Scientist: The target is the mCpol domain-containing protein from Paenibacillus xylanexedens: MYEFYIRFDADNIGNKIEHNLLTGKINKAQEIHDTIQSSMLNLREIIKSHEDYVLLMSGCDDILIGTNCKNILEIEKYANFIRLTFQNLSNETLSTGIGKSIIDCLVNLRIAKISGKNIVVK

The starting antibody Fv, with each chain numbered sequentially, is: VH: EVQLQQSGPELVKPGASVKMSCKASGYDVTGYFMNWVKQSHGKSLEWIGRIRFSNGATFYNQKFKGKATLTVDKSSRTAHMELRSLTSADSALYFCVRRGLGSPDDGDYWGQGTTVTVSS VL: DILLTQSPAILSVSPGERVSFSCRASQSIGIVLHWYQQRTNGSPRLVIKYVNILLSGIPSRFSGSGSGTDFTLSINSVESEDIADYYCQQSKDGELTFGGGTKLEIK

Co-folded model of the target and the binder:
């Protein structure tokens, strides 16, 4: 398996899309969706281009990656690079969890979400 | 600091094999790949392949399968590349390269290169 | 395989001029395009990653742009220390390909 796992999850996207649909703003909802999909495509390309990271799963607004890098400080820098790249591309934010197991990274993602979002927890 | 020290120049005959080394220092090699790049006579750069220090897993450019063999020795922090069945087309400068982890501050680290000259 | 075509082969400019290096990919590579500088007798050095992100220590006169298949490296006021060969390199799906290079000369 991998030394570390990183889980990224976009903040508030489902709620924003649903709000615009419920208020009759279908063009705005479509714009949000298309921007997120384009931004996620770019993130997947960056991750797949890097030999030290493996894209394990990707949904429409979430990503799970694995790495055999053992340097947690460099992994945290990489996670922040991905998080900030998403923000620059989409004007939306990602919350991130890092862990030595999938369970640990999911727990840390949940901590990020309840601690204010748009952060990396390790 | 990260440093990659490559073995010295090689003058070899056609048909022979050569094995060169790249010794890494300044980081934990087991978390990274080592890449190899060929530079033909002061111009084109070609990626040969990469090898993971931790388990020896290799990925080759298809062009170099059967020509190049990559190995690692974790205890000596050294990567090796062997080129077989040498021809004049193999005369080049060969680099080992550790690529950064993708953060804006993390560049690549290149060895000084090993010159291979194949002469009759 | 993805081919990167750099043009022209040689750029000859006066000090202080703006210069642009062209890199064209044979198929779309998104934004996973990087630029290297190689001075005479030196190893390649990464200047820009992901089209437009300058590496630490690279002067702000360097910039990059493009996406998909057409990419540009620019130096807005060339200095003598910029004399080098410049290569684009793509990394789509972890397969590395380099362009043929463009040599920068000062008149």
């Amino acid at each position: 398996m991998y030394e570390f796992y990183i889980r990224f999850d976009a903040d508030n996207i489902g709620n924003k899309i649903e709000h615009n649909l419920l208020t009759g703003k279908i063009n705005k909802a479509q714009e949000i969706h298309d921007t997120i999909q384009s931004s996620m495509l770019n993130l997947r390309e960056i991750i797949k281009s890097h030999e030290d990271y493996v894209l394990l799963m990707s949904g429409c607004d979430d990503i799970l990656i694995g790495t055999n890098c053992k340097n947690i400080l460099e992994i945290e820098k990489y996670a922040n690079f991905i998080r900030l790249t998403f923000q620059n591309l989409s004007n939306e934010t990602l919350s991130t969890g890092i862990g030595k197991s999938i369970i640990d990274c999911l727990v840390n993602l949940r901590i990020a979400k309840i601690s204010g979002k748009n952060i990396v927890v390790k | 600091e990260v440093q990659l020290q490559q073995s010295g120049p090689e003058l070899v005959k056609p048909g022979a094999s050569v094995k060169m080394s790249c010794k890494a220092s300044g980081y934990d090699v087991t978390g990274y790949f080592m890449n190899w790049v060929k530079q033909s006579h002061g111009k084109s750069l070609e990626w040969i392949g990469r090898i993971r220090f931790s388990n020896g897993a290799t990925f080759y450019n298809q062009k170099f399968k059967g020509k190049a063999t990559l190995t690692v020795d974790k205890s000596s922090r050294t990567a090796h590349m062997e080129l077989r069945s040498l021809t004049s087309a193999d005369s080049a400068l060969y680099f080992c390269v550790r690529r950064g982890l993708g953060s804006p501050d993390d560049g690549d680290y290149w060895g000084q290169g090993t010159t291979v000259t194949v002469s009759s | 395989d993805i081919l990167l075509t750099q043009s022209p082969a040689i750029l000859s400019v006066s000090p202080g001029e703006r210069v642009s290096f062209s890199c064209r990919a044979s198929q779309s590579i998104g934004i996973v395009l990087h630029w290297y500088q190689q001075r005479t007798n030196g190893s390649p050095r990464l200047v820009i990653k992901y089209v437009n992100i300058l590496l630490s220590g690279i002067p702000s006169r360097f910039s990059g742009s493009g996406s998909g298949t057409d990419f540009t490296l620019s130096i807005n006021s060339v200095e003598s220390e910029d004399i080098a060969d410049y290569y684009c390199q793509q990394s789509k799906d972890g397969e590395l390909t380099f362009g043929g290079g463009t040599k920068l000369e000062i008149k």

All structures and outcomes here are computed predictions, untested by experiment.

What does heavy R99L do?

Colleague: Arg99, in CDR-H3, packs against the target's Glu51 and forms a salt bridge with it. The mutation is predicted to be strongly deleterious. Leucine makes no lasting contact, probably because it lacks arginine's reach and charge.

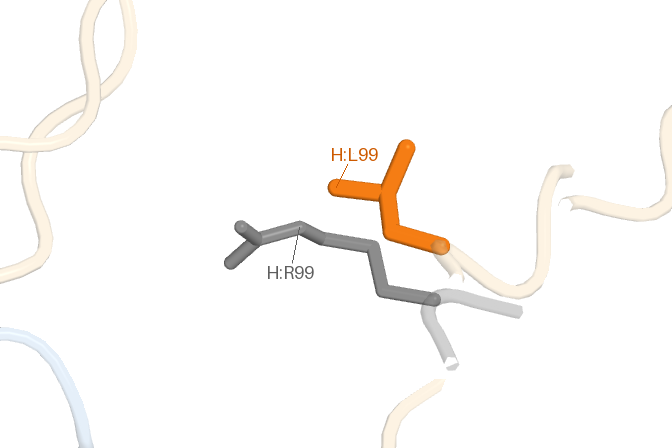
Heavy R99L, with the old binder overlaid on the new pose, the old side chain gray and the new one orange; target residues, blue in these close-ups, are too distant to appear. The close-ups each come from a single predicted structure, whose polar contacts are dashed; the text counts only contacts that most of the models share.

Scientist: And light G30R, in CDR-L1?

Colleague: Gly30 has no steady contact with the target. This variant comes out ahead in the prediction and becomes the reference. Arginine lies against the target's Leu41 and Glu45 and hydrogen bonds to Asn42. That new foothold on a helix seems to outweigh losing heavy Arg99's salt bridge.

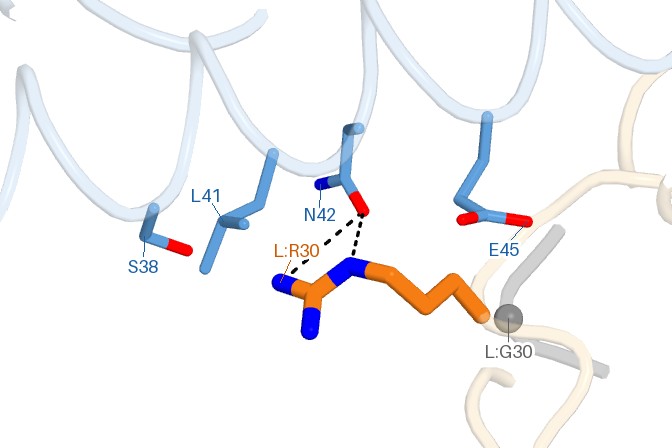
Light G30R with the target's Ser38, Leu41, Asn42 and Glu45.

Scientist: What about heavy F33W?

Colleague: Phe33, in CDR-H1, rests on the target's Glu51 and Asp52. The prediction is neutral, so the reference stays. Tryptophan still touches Glu51 and trades packing on Asp52 for a hydrogen bond, apparently an even exchange.

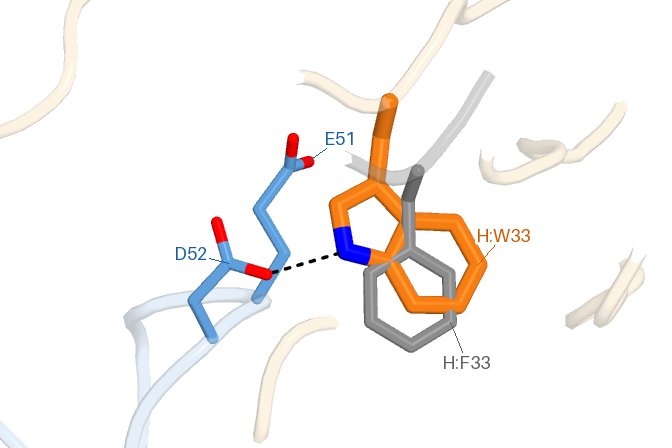
Heavy F33W with the target's Glu51 and Asp52.

Scientist: How does heavy Y32K fare next door?

Colleague: Tyr32 only grazes the target's Glu74. Lysine is also predicted to be neutral and is not kept. It packs on Asp52 and pairs with Glu74, while heavy Arg98 and Arg99 gain salt bridges to Glu74 and Glu51, respectively. Heavy Arg52 loses its bridge to Asp52, which may offset those gains.

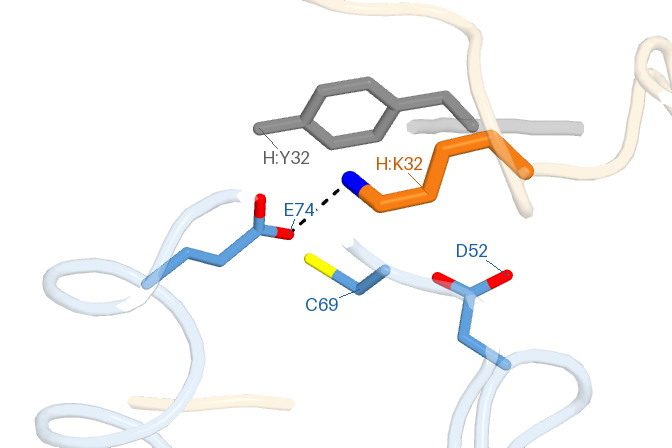
Heavy Y32K with the target's Asp52, Cys69 and Glu74.

Scientist: What happens with heavy R50Y, in CDR-H2?

Colleague: Arg50 packs against the target's Glu51 and forms a salt bridge with it. The variant is expected to be a much weaker binder. Tyrosine keeps the packing but cannot supply the charge, and heavy Asn35 loses its hydrogen bond to Glu51. That carboxylate is probably left short of polar partners.

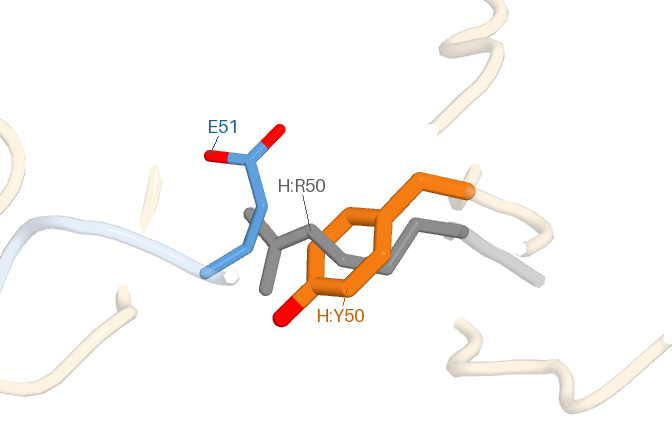
Heavy R50Y with the target's Glu51.

Scientist: And light R30Q?

Colleague: Arg30 touches the target's Leu41 and Glu45 and hydrogen bonds to Asn42. Glutamine comes out behind in the prediction. The packing survives but the hydrogen bond does not, suggesting that arginine's longer reach or charged tip matters.

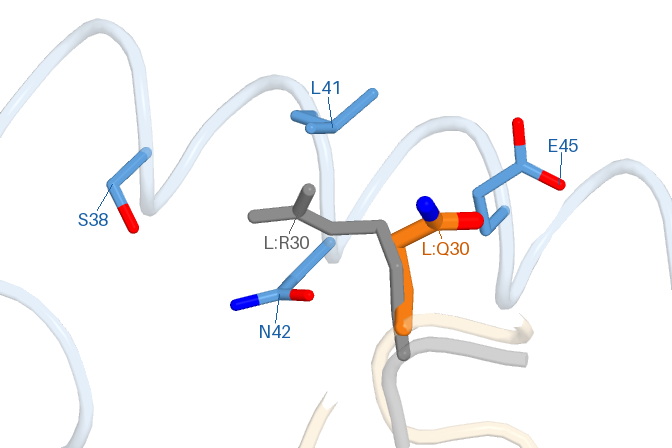
Light R30Q with the target's Ser38, Leu41, Asn42 and Glu45.

Scientist: What about heavy T30M, in CDR-H1?

Colleague: In the reference, Thr30 makes no steady contact with the target. The mutation is predicted to be neutral and is dropped. Methionine finds no partner either, so its extra length seems to go unused.

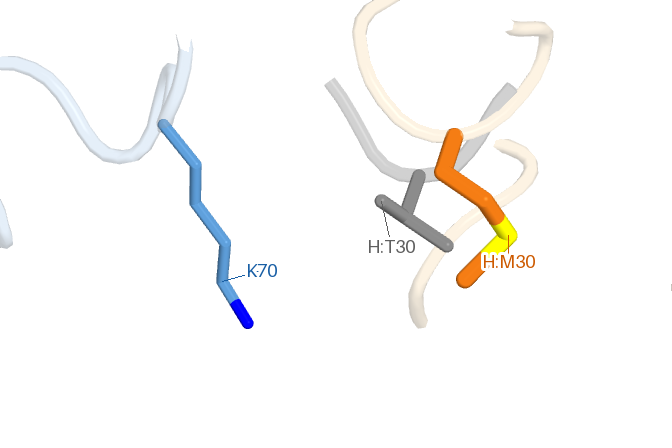
Heavy T30M with the target's Lys70.

Scientist: How does heavy R50K do?

Colleague: It replaces the arginine that packs on and pairs with the target's Glu51. The prediction has it behind, though by less than tyrosine. Lysine hardly reaches Glu51, and heavy Arg52 gives up its bridge to Asp52 for a hydrogen bond to Glu51's backbone. Positive charge alone seems insufficient without arginine's long, forked side chain.

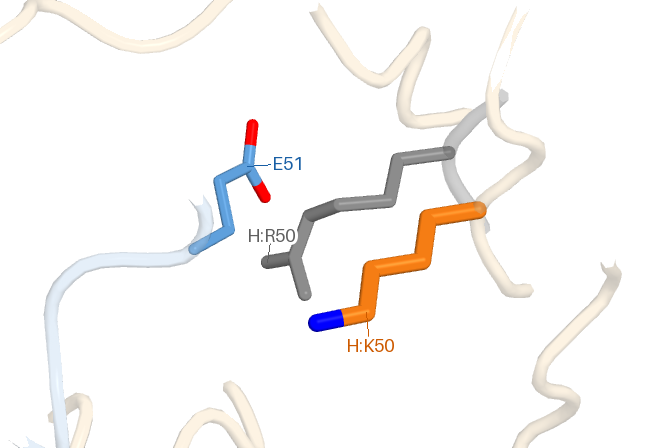
Heavy R50K with the target's Glu51.

Scientist: And heavy G31E?

Colleague: Gly31, in CDR-H1, only brushes the target's Asp52. This mutation is predicted to be beneficial, and the variant becomes the reference. Glutamate packs on the target's Lys70 and hydrogen bonds to its backbone. No salt bridge appears, so the gain probably comes from that added grip on the loop.

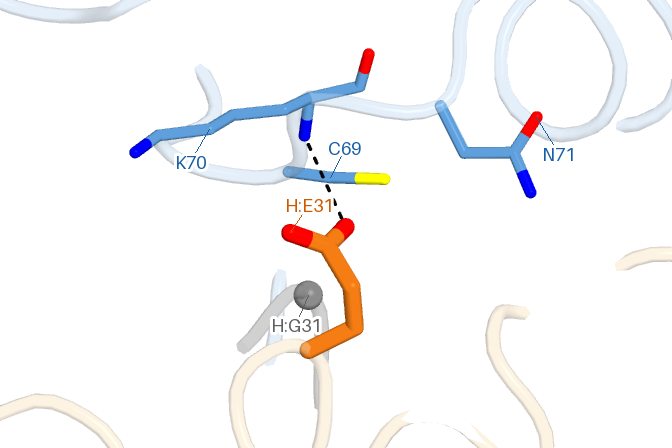
Heavy G31E with the target's Cys69, Lys70 and Asn71.

Scientist: What does heavy R99L do in this new reference?

Colleague: Here Arg99 packs on the target's Glu51 without a salt bridge. The variant falls far behind in the prediction. Leucine again makes no steady contact, and heavy Glu31 shifts from the target's Lys70 to Asn71. Arginine's value therefore seems to go beyond one salt bridge, perhaps including holding nearby loops in place.

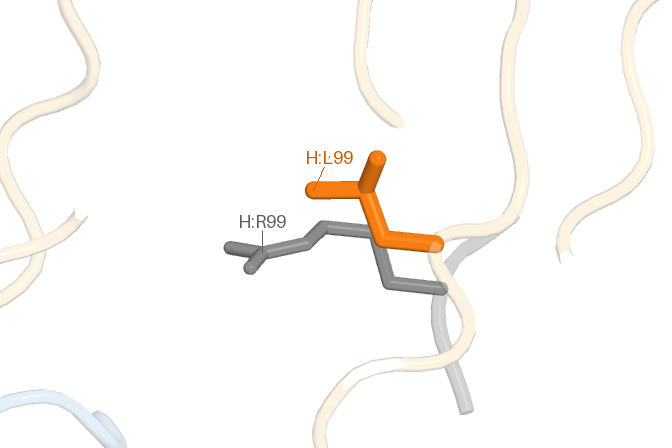
Heavy R99L, with the old binder overlaid on the new pose and no target residue near enough to draw.

Scientist: What about heavy F33Y?

Colleague: Phe33 still lies against the target's Glu51 and Asp52. Tyrosine is predicted to be neutral, leaving the reference unchanged. It packs on the same pair, so this position appears to tolerate different aromatic rings.

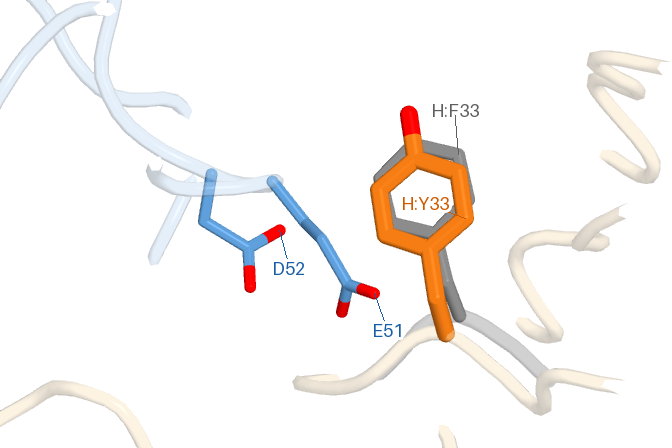
Heavy F33Y with the target's Glu51 and Asp52.

Scientist: And heavy S103L, in CDR-H3?

Colleague: Ser103 hydrogen bonds to the target's Glu74. The variant comes out level in the prediction and is set aside. Leucine packs on the target's Phe81 instead, and heavy Leu101 gains contact with His50 and Glu51. The added packing may simply balance the lost hydrogen bond.

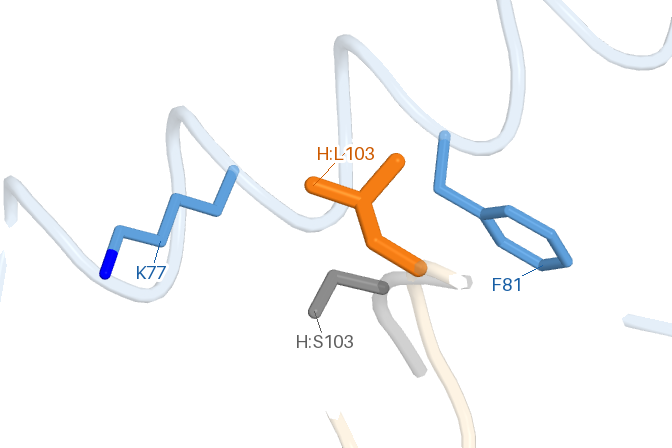
Heavy S103L, with the old binder overlaid on the new pose, beside the target's Lys77 and Phe81.

Scientist: What does heavy S103E do there?

Colleague: It replaces the same serine bonded to the target's Glu74. This too is predicted to be neutral, and serine stays. Glutamate rests against the target's Lys77 without forming a salt bridge. Different side chains seem to find comparable partners here.

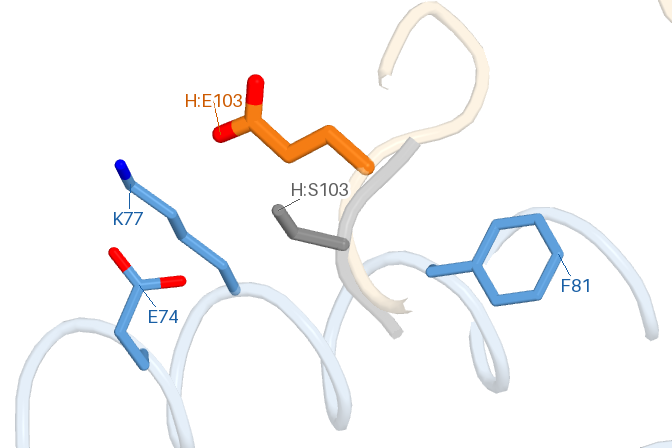
Heavy S103E with the target's Glu74, Lys77 and Phe81.

Scientist: How about light S91E, in CDR-L3?

Colleague: Ser91 makes only glancing contact with the target's Ser49. A far weaker binder is expected. Glutamate packs on Ser49, but light Val32 loses its contact there and light Asp93 loses its salt bridge to the target's Lys48. The larger, charged side chain probably disturbs its neighbors' fit.

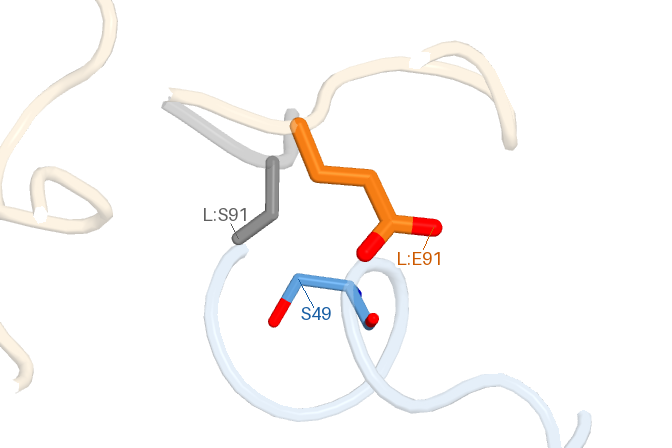
Light S91E with the target's Ser49.

Scientist: And light D93P, in the same loop?

Colleague: Asp93 pairs with the target's Lys48 but also sits near the like-charged Glu45. The mutation is predicted to be deleterious. Proline scarcely touches Lys48, and heavy Glu31 loses its hold on the target's Lys70. Giving up the salt bridge likely costs more than relieving the repulsion saves, and proline may also constrain the loop.

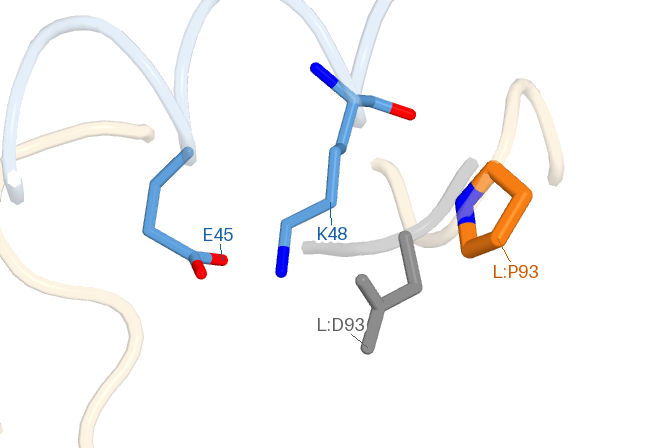
Light D93P with the target's Glu45 and Lys48.

Scientist: What happens with light R30G?

Colleague: Arg30 now hydrogen bonds to the target's Ser38 and Asn42 and packs along Leu41, Asn42 and Glu45. Restoring glycine puts the variant far behind in the prediction. Only a faint contact with Asn42 remains, which suggests that arginine anchors this end of the interface.

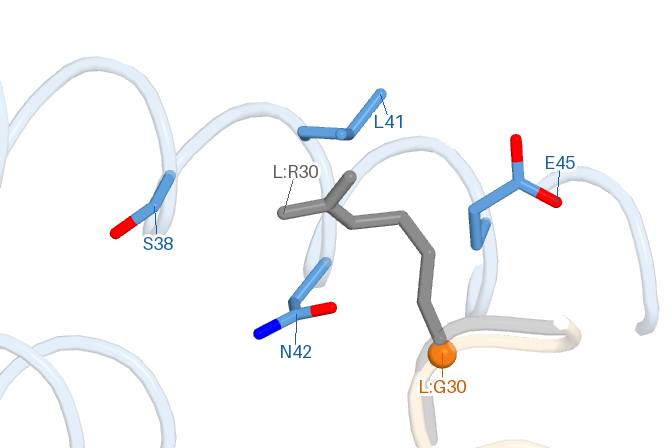
Light R30G with the target's Ser38, Leu41, Asn42 and Glu45.

Scientist: Which design is best overall?

Colleague: The one carrying light G30R + heavy G31E. It comes out far ahead of the start in the prediction, with a confidently modelled interface. Its sequence is: VH: EVQLQQSGPELVKPGASVKMSCKASGYDVTEYFMNWVKQSHGKSLEWIGRIRFSNGATFYNQKFKGKATLTVDKSSRTAHMELRSLTSADSALYFCVRRGLGSPDDGDYWGQGTTVTVSS VL: DILLTQSPAILSVSPGERVSFSCRASQSIRIVLHWYQQRTNGSPRLVIKYVNILLSGIPSRFSGSGSGTDFTLSINSVESEDIADYYCQQSKDGELTFGGGTKLEIK

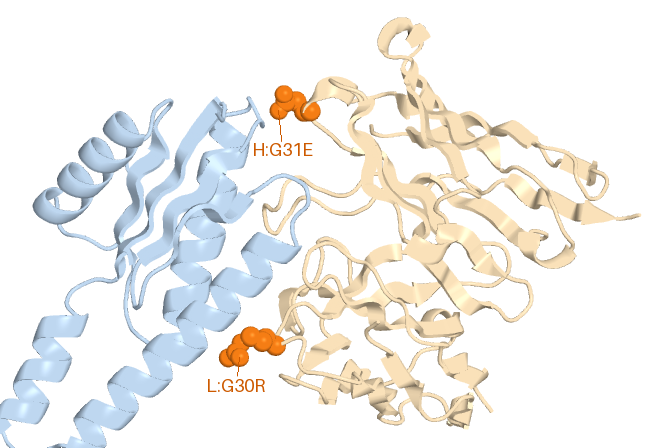
The final complex, with the target pale blue, the binder pale orange and the side chains that differ from the start as orange spheres.

Scientist: So what does this target want from a binder?

Colleague: The predictions favor arginines at heavy 50 and 99 around the target's Glu51, with heavy Asn35 adding a hydrogen bond and an aromatic ring at heavy 33. They also favor long side chains that can both pack and hydrogen bond in place of two glycines: arginine at light 30, against the helix from Ser38 to Glu45, and glutamate at heavy 31, against Lys70.

Light Asp93 is worth keeping for the target's Lys48. Light Ile31, Val32, Tyr50 and Ile53, with heavy Pro104, cover the hydrophobic surface at the target's Ile46 and Phe81, though none of them is varied here. Heavy 30, 32 and 103 tolerate the mutations tried without benefiting.

The predictions argue against replacing those three arginines, even with lysine at heavy 50, against proline at light 93, and against glutamate at light 91, where a small side chain seems to fit better.